Our target was a nuclear transport factor 2 family protein from Actinomycetes.

Its sequence: MGDPMDYDGYIKTYNQGDDAATAQQYYTRDITITMPLGTLNGRDEVVGFLSRGHAGIPEELKPRMVLQSEEHILAELDIVLRAERGVPDHFLTPLVAGQEVTVRFFASYDLRSDRIAAFRLAWWPPAPPT

The starting binder, a nanobody of 113 residues: QVQLVESGGGLVQPGRSLRLSCAASGYTKNILGMAWYRQAPGKQRELVASIFTDGRAYYADSVKGRFTISRDNGKNTVYLQMNSLKPEDTAVYYCNVRFLDYWGQGTQVTVSS

Computed backbone of the complex, before any changes:
């Protein structure tokens, strides 16, 4: 059974860095995002969070394993942050200007038709440098 | 849609302590973290401390070991315990909601002999 959600297309669009365009194409209007820090509700809150997080910190999603059904996606990803500015209190890991870091994410998506209606994130902090 | 009210500032002698509070009200369900900034006259606003809803905290090097940020249990109120205050801590202290552009009105802290 095929799944109408184009996850590869979503990843490619996300990685182009236009968070509003990504949300318009791939998120439901009432999307929710749940993280360890809390929940964001609606496309506007999600785009606001992503666009502020991406300002001066380009992000690249690199899926490692994706399991997909008609109503759900489970994904393990590496997320690469390429900081152009310092954010010493970044919620994932401290960032210094010019730094590249990789953070492991686990995402669970609920789908409605060909769009993401909710996703739940958890991340795994990298081991401290040796 | 979020309102932030800082309190607890004042005039104190070097070496003394103050505790700042910041209460958030209104729509608070999307608050993922809160921070304290400070701005001295003629200087840029600088990050002092932040705390996220999962309890992780950050401190600027200039305040580590002297300042402690904390959250009220189950509330959207944050505190900044400022110990061993120095004249260079003199500034207006602002509360900020991380990931949103909400700021309080500021509270003055003056450390002077």
């Amino acid at each position: 059974m095929g799944d109408p959600m184009d996850y590869d297309g979503y990843i490619k669009t996300y990685n182009q860095g236009d968070d509003a365009a990504t949300a318009q194409q791939y998120y439901t209007r009432d999307i929710t995002i749940t993280m360890p820090l809390g929940t964001l509700n609606g496309r506007d809150e999600v785009v606001g969070f992503l666009s502020r997080g991406h300002a001066g910190i380009p992000e690249e999603l690199k899926p490692r394993m994706v399991l997909q059904s008609e109503e759900h996606i489970l994904a393990e990803l590496d997320i690469v942050l390429r900081a152009e500015r310092g954010v010493p209190d970044h919620f994932l890991t401290p960032l210094v200007a010019g730094q590249e870091v990789t953070v492991r994410f686990f995402a669970s998506y609920d789908l409605r038709s060909d769009r993401i209606a909710a996703f739940r994130l958890a991340w795994w902090p990298p081991a401290p440098p040796t | 849609q979020v309102q932030l009210v800082e309190s607890g500032g004042g005039l104190v002698q070097p070496g003394r302590s103050l505790r700042l509070s910041c209460a958030a009200s209104g729509y608070t369900k999307n608050i993922l973290g809160m921070a304290w900034y400070r701005q001295a006259p003629g200087k840029q606003r600088e990050l002092v401390a932040s705390i996220f809803t999962d309890g992780r905290a950050y401190y600027a090097d200039s305040v580590k070991g002297r300042f402690t940020i904390s959250r009220d249990n189950g509330k959207n109120t944050v505190y900044l315990q400022m110990n061993s205050l120095k004249p260079e801590d003199t500034a207006v202290y602002y509360c900020n909601v991380r990931f949103l552009d909400y700021w309080g009105q500021g509270t003055q802290v003056t450390v002077s002999s």

The site on the target spanned a strand and loop from Met35 to Asn41, a helix bearing Glu45, Phe49, Arg52 and Gly53, and a loop from Pro88 to Leu92. Nanobody residues are numbered sequentially, not by an antibody scheme.

Every structure here was modeled, and every effect on binding is an estimate that no experiment has tested. Each trial altered the best design so far, which we will call the working design.

## Trial 1: R56K

We begin in the binder's CDR2 with R56K. Arg56 had hydrogen-bonded to the backbone of target Phe91.

The variant was predicted to bind far worse and was dropped. It could not be placed reliably on the target. Lysine kept the charge, so arginine's reach and hydrogen-bonding geometry probably mattered.

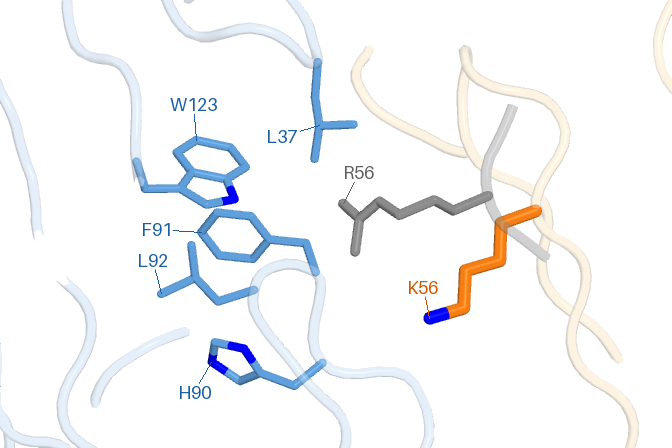
R56K near target Leu37, His90, Phe91 and Leu92, with the old side chain gray, the new one orange and the target's residues blue. These views use one predicted model apiece and draw its polar contacts as dashes; a bond that most other predictions lack is treated as absent in the text.

## Trial 2: I31F, T53S, R98K, F99Y

Four substitutions came together. In the binder, Ile31 had grazed target Leu37, Thr53 had hydrogen-bonded to that residue's backbone, Arg98 had formed a salt bridge with target Asp89, and Phe99 had rested against target Phe49 and Phe91.

This set came out ahead in the prediction and became the working design. Phe31, Ser53 and Lys98 did what their predecessors had done. Tyr99 kept the aromatic contacts, reached target Arg52 and Gly53, and hydrogen-bonded to the backbone of target Phe91. Elsewhere, binder Lys29 met target Asn41. Tyrosine's hydroxyl plausibly contributed, but no substitution was tested alone.

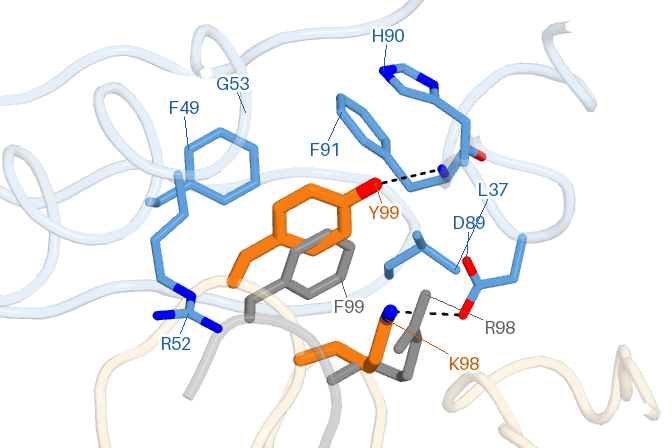
F99Y and R98K beside target Phe49, Arg52, Gly53, Asp89 and Phe91.

## Trial 3: K29G

In CDR1, K29G removed a side chain that had leaned on target Asn41.

The substitution was expected to help and was carried forward. Gly29 only brushed target Thr39, but its neighbors gained hydrogen bonds: binder Tyr27 and the Asn30 backbone to the backbone of target Thr39, and the binder's Thr28 backbone to target Asn41. Glycine's flexibility may have let the loop settle against the strand.

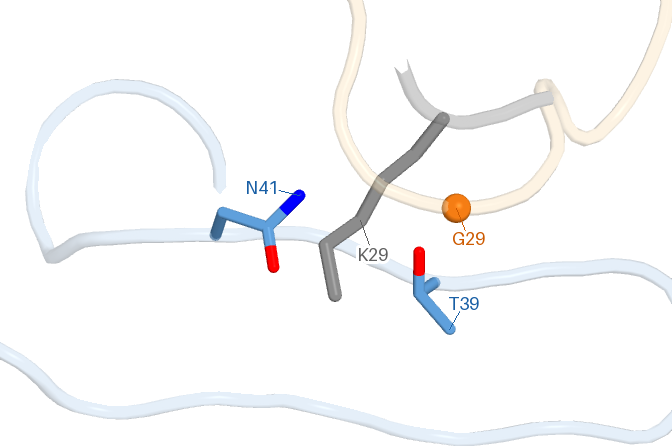
K29G beside target Thr39 and Asn41.

## Trial 4: Y99I

Y99I replaced the CDR3 tyrosine that touched target Phe49, Arg52, Gly53 and Phe91 and bonded to the Phe91 backbone.

The variant was expected to be a much weaker binder, so tyrosine stayed. Ile99 retained only the packing against the target's phenylalanines, and binder Thr28 and Tyr102 lost hydrogen bonds. Hydrophobicity alone was apparently not enough here.

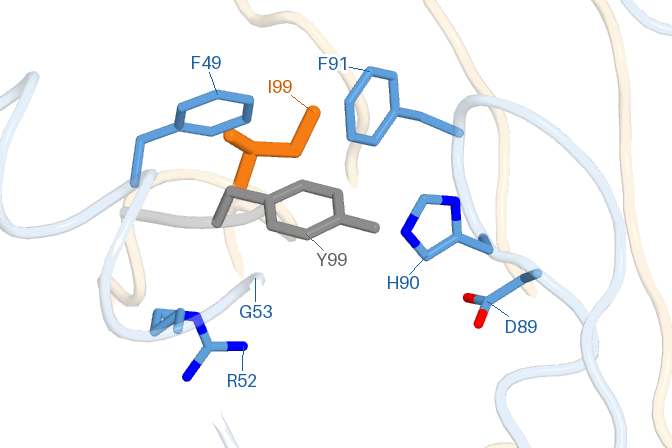
Y99I among target Phe49, Arg52, Gly53 and Phe91.

## Trial 5: L100F

Next door, L100F enlarged a binder leucine that lay against target Leu40 and Glu45.

It came out behind in the prediction and was set aside. Phe100 touched the same residues, but binder Tyr27 and Thr28 lost their hydrogen bonds to the target. The larger ring may have nudged CDR1 out of place.

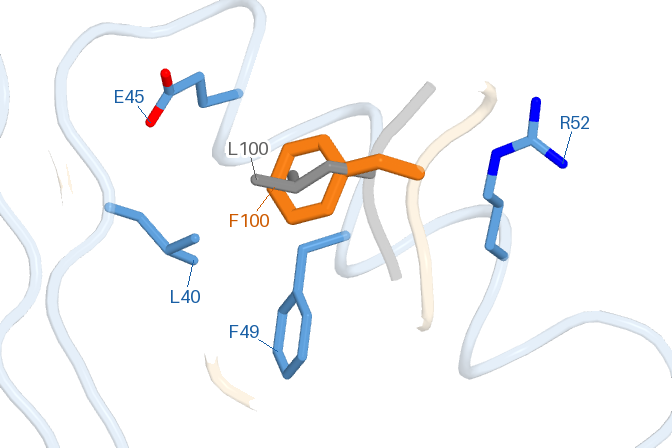
L100F near target Leu40, Glu45, Phe49 and Arg52.

## Trial 6: Y99K

Y99K put a flexible, charged side chain where the binder's tyrosine had spanned the target's helix and Phe91.

By the model, this variant was far less likely to bind, and it was discarded. No dependable pose emerged. Losing the ring and bringing a charge against the target's phenylalanines were both plausible costs.

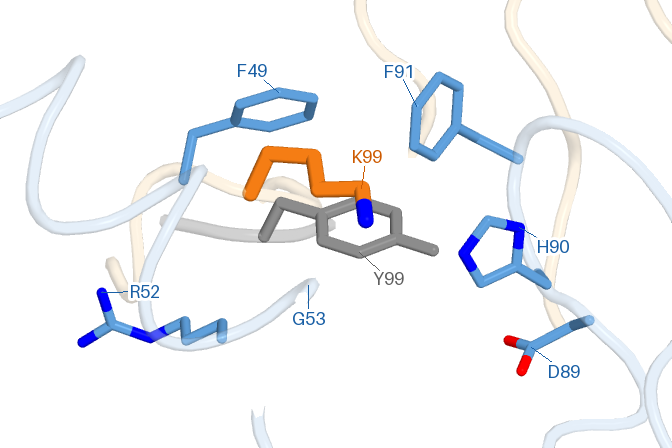
Y99K, laid onto the earlier design's pose, near target Phe49, Arg52 and Phe91.

## Trial 7: L32F, D101N

L32F changed a binder residue nestled among target Met35, Leu37, Gly38, Leu40 and Phe49, while D101N changed one that scarcely reached target Arg52.

The pair was predicted to bind worse, and neither substitution was kept. Phe32 had the same partners and Asn101 packed against target Arg52, but the backbones of binder Thr28 and Asn30 lost their hydrogen bonds to the strand. Extra bulk might have lifted CDR1, though the two effects could not be separated.

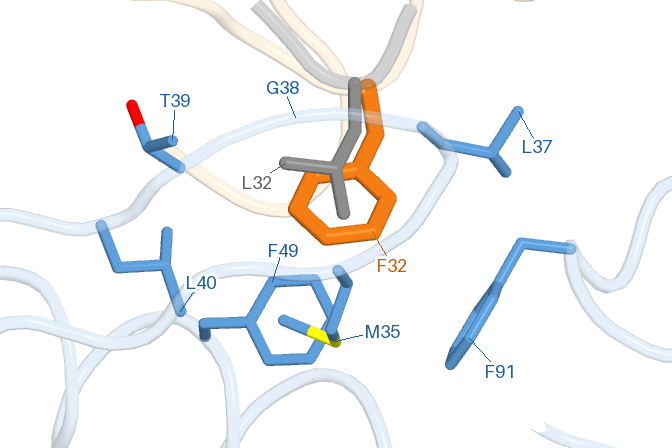
L32F among target Met35, Leu37, Gly38, Leu40 and Phe49.

## Trial 8: Y27F, D54N, Y99W, D101F

These substitutions involved all three binder CDRs. Tyr27 had hydrogen-bonded to target Glu45 and the Thr39 backbone, and Asp54 had touched target Leu37. Tyr99 had bridged target Phe49 and Phe91, while Asp101 had grazed target Arg52.

The combination fell far behind in the prediction, leaving the working design unchanged. Without a trustworthy pose, there were no contacts to explain why, although removing both tyrosine hydroxyls could have contributed.

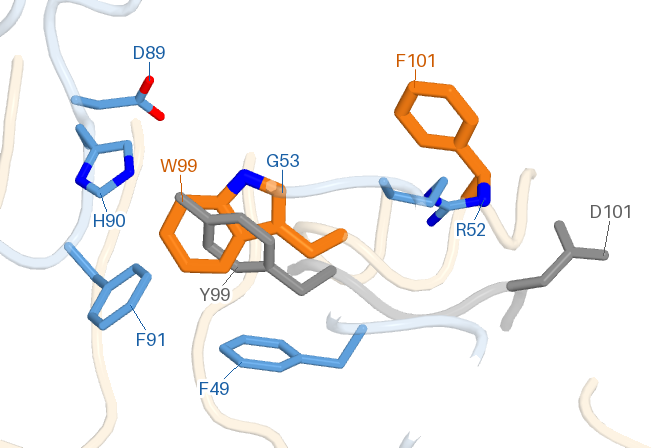
Y99W and D101F near target Phe49, Arg52, Gly53 and Phe91.

## Trial 9: F52T, D54S, Y99I, D101Q

Binder Phe52 had lain against target Leu37, Asp89, His90 and Phe91. It changed together with binder Asp54, Tyr99 and Asp101, whose contacts were as just described.

This set was expected to hurt badly and was not adopted. The model found no convincing placement. Y99I had already been costly alone, so the parts played by the others remained unclear.

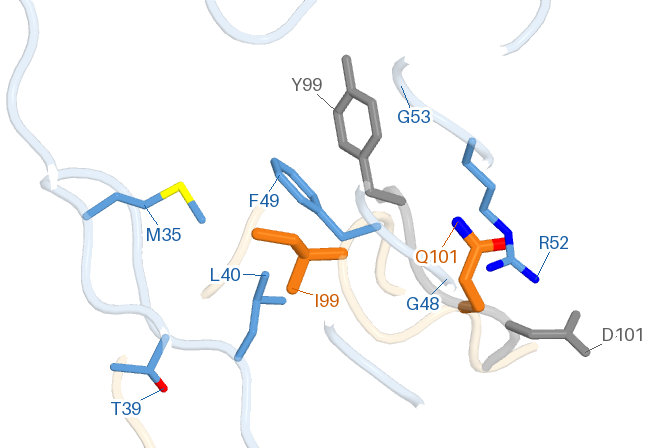
Y99I and D101Q, laid onto the earlier design's pose, near target Leu40, Phe49 and Arg52.

## Trial 10: Y27R, F52L

Y27R replaced the binder tyrosine bonded to target Glu45 and the Thr39 backbone. F52L replaced the binder ring touching target Leu37, Asp89, His90 and Phe91.

The result was expected to be a stronger binder and became the working design. Arg27 formed a salt bridge with target Glu45, hydrogen-bonded to both the backbone and side chain of target Thr39, and lay against target Asn41. Leu52 touched only target Phe91. Arginine's charge and reach seemed well suited to this polar patch, but either substitution could have supplied the gain.

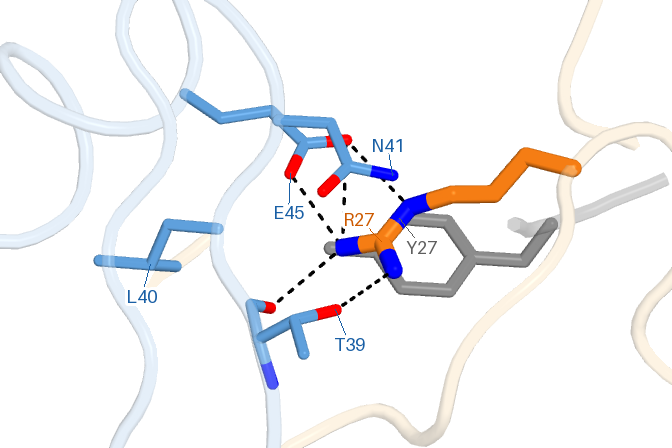
Y27R beside target Thr39, Leu40, Asn41 and Glu45.

## Trial 11: G29A, S53A

Two binder residues became alanine. Gly29 had barely reached target Thr39, and Ser53 had hydrogen-bonded to the backbone of target Leu37.

The model made this variant less likely to bind, and it was dropped. Ala29 had no lasting contact, Ala53 touched target Leu37 without the hydrogen bond, and binder Thr28 lost its bond to target Asn41. A stiffer CDR1, the missing hydroxyl, or both may have been responsible.

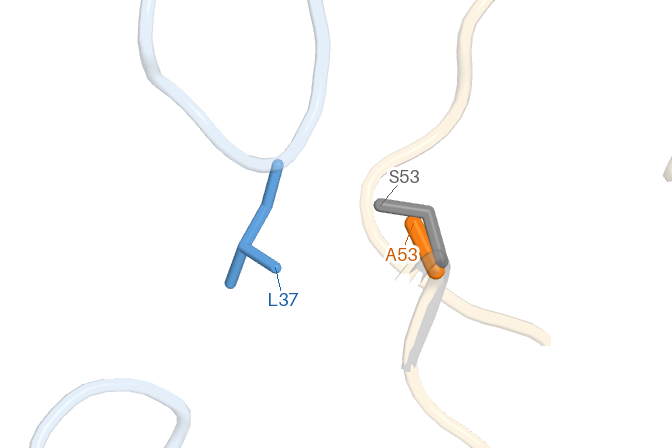
S53A beside target Leu37.

## Trial 12: S53V

S53V alone replaced the binder serine bonded to the backbone of target Leu37.

Valine was predicted to bind worse, so serine remained. Val53 merely packed against target Leu37. Binder Asn30 picked up a bond to that backbone, but binder Leu32 and Asp54 lost contact with the residue. Since similarly shaped threonine had made the hydrogen bond, the missing hydroxyl was the likely problem.

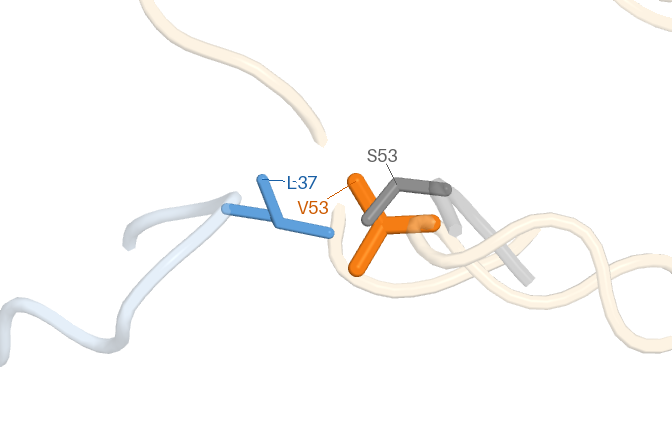
S53V beside target Leu37.

## Trial 13: R27Y, N30S, L52F, L100F

In the binder, Arg27 had engaged target Thr39, Asn41 and Glu45, and Asn30 had paired backbones with target Thr39. Leu52 had touched target Phe91, and Leu100 had met target Leu40, Glu45 and Phe49.

This variant was expected to be a far weaker binder and was rejected. Tyr27 only packed against target Glu45, Ser30 bonded to the target's Thr39 backbone, Phe52 regained target Leu37 and Asp89, and Phe100 missed target Phe49. Binder Tyr102 also let go of target Glu45. The thinner polar network around that glutamate may explain the loss.

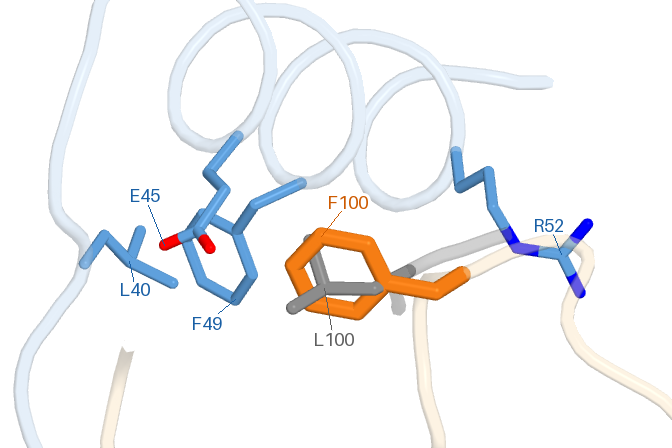
L100F beside target Leu40, Glu45 and Phe49.

## Trial 14: G29R, L52F, Y58V, D101L

On the binder, Gly29 had skimmed target Thr39, Leu52 had touched target Phe91, and Tyr58 had covered target Pro88 and Asp89. Asp101 by now formed a salt bridge with target Arg52.

The prediction put this combination far behind, and the working design stood. Arg29 found no steady partner, Phe52 added target Leu37 and Asp89, and Val58 kept tyrosine's partners. Leu101 could only pack against target Arg52, and binder Arg27 lost its salt bridge to target Glu45. Added packing apparently could not make up for the lost charge pairs.

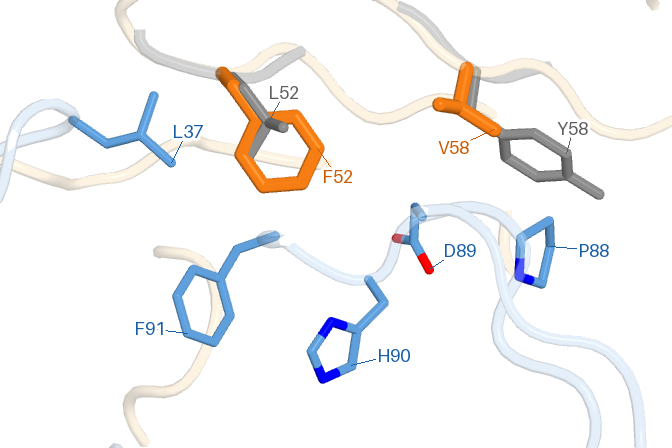
L52F and Y58V near target Leu37, Pro88, Asp89 and Phe91.

## Trial 15: Y99V

Y99V substituted a small branched side chain for the binder tyrosine that contacted target Phe49, Gly53 and Phe91.

Binding was predicted to be much worse, and tyrosine was retained. The variant had no reliable pose. Valine was probably too short to span this surface, and its side chain could not bond to the target's Phe91 backbone.

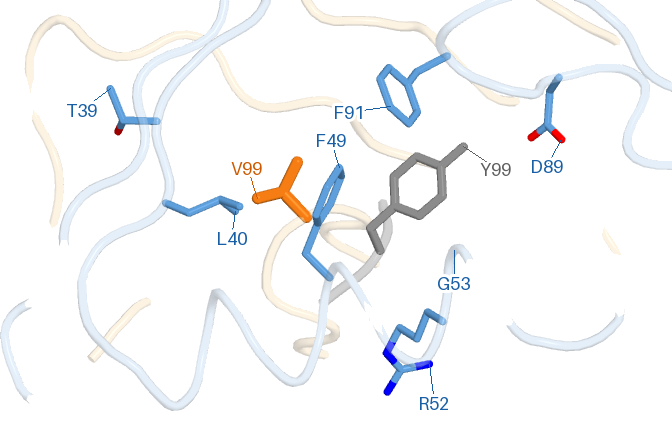
Y99V, laid onto the earlier design's pose, near target Phe49, Gly53 and Phe91.

## Trial 16: L100K

L100K placed a positive charge where the binder's leucine had touched target Leu40, Glu45 and Phe49.

The substitution was expected to hurt greatly and was not kept. Lys100 formed a salt bridge with target Glu45 but gave up the hydrophobic packing, while binder Arg27 lost its own bridge to that glutamate. The lysine may have competed for a partner that was already taken.

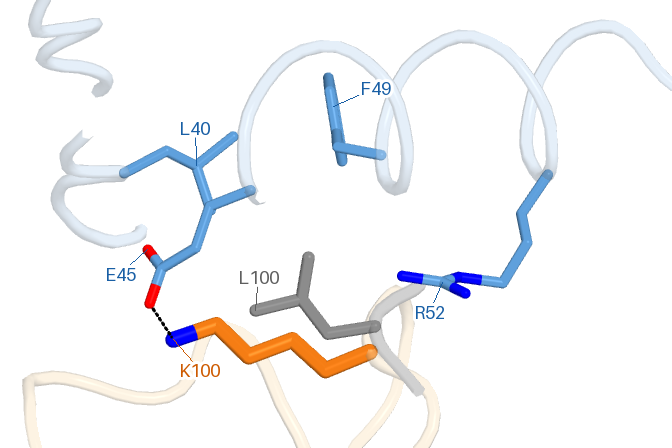
L100K near target Leu40, Glu45, Phe49 and Arg52.

## Trial 17: S53K

S53K lengthened and charged the binder residue that hydrogen-bonded to the backbone of target Leu37.

The variant came out far behind in the prediction, so serine stayed. Lys53 lay against target Leu37 without that bond. Binder Asn30 gained packing on the strand, but binder Thr28 lost its bond to target Asn41. A long side chain seemed a poor substitute for a short hydroxyl-bearing one.

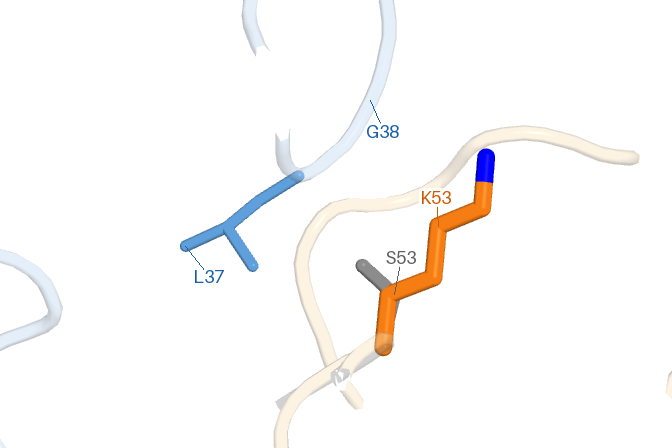
S53K beside target Leu37 and Gly38.

## Trial 18: R27N, S53I, R56P, K98N

Binder Arg27 and Lys98 had formed salt bridges with target Glu45 and Asp89, respectively. Binder Ser53 and Arg56 had bonded to the backbones of target Leu37 and Phe91.

With all four replaced, the nanobody was far less likely to bind, by the model, and the set was discarded. No credible pose was found, plausibly because polar anchors vanished from every CDR at once.

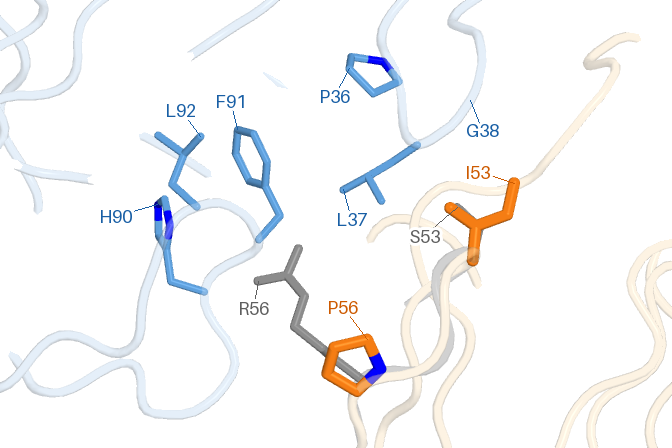
R56P and S53I, laid onto the earlier design's pose, near target Leu37, His90 and Phe91.

## What this target wants

The best design overall came from trial 10 and was predicted to bind far better than the start. It carried Y27R, K29G, I31F, F52L, T53S, R98K and F99Y, and its interface was modeled with confidence.

Its sequence: QVQLVESGGGLVQPGRSLRLSCAASGRTGNFLGMAWYRQAPGKQRELVASILSDGRAYYADSVKGRFTISRDNGKNTVYLQMNSLKPEDTAVYYCNVKYLDYWGQGTQVTVSS

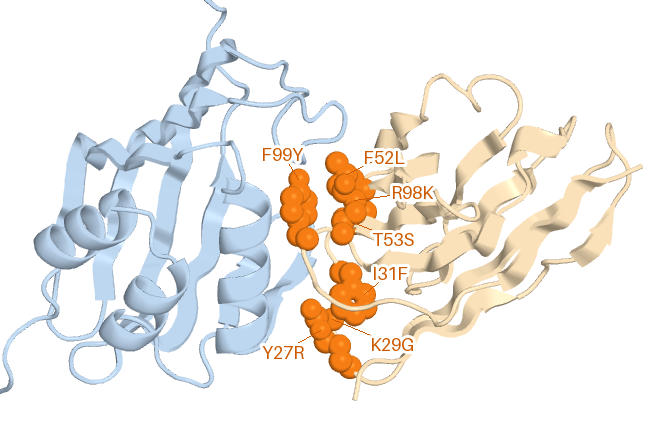
The whole final complex, with the target pale blue, the binder pale orange and the side chains that differ from the start as orange spheres.

On the target's hydrophobic surface, the predictions favored tyrosine at binder position 99, its ring against target Phe49 and Phe91 and its hydroxyl available to the Phe91 backbone. They preferred leucine at binder position 100 and, less certainly, at 32. Along the target's strand, they favored glycine at binder position 29, with the neighboring backbone bonding to target Thr39 and Asn41.

Around that core, the favored design paired binder Arg27, Lys98 and Asp101 with the opposite charges of target Glu45, Asp89 and Arg52, though none of those positions was tested alone. The predictions also favored a small hydroxyl-bearing side chain at binder position 53 and arginine at 56, both bonding to target backbone.

They disfavored aliphatic residues or lysine at binder position 99, phenylalanine or lysine at 100, loss of the hydroxyl at 53, and even the conservative swap to lysine at 56. Many variants that fell behind also lost CDR1's hydrogen bonds to the target's strand, so the predictions favored side chains that left that loop in place.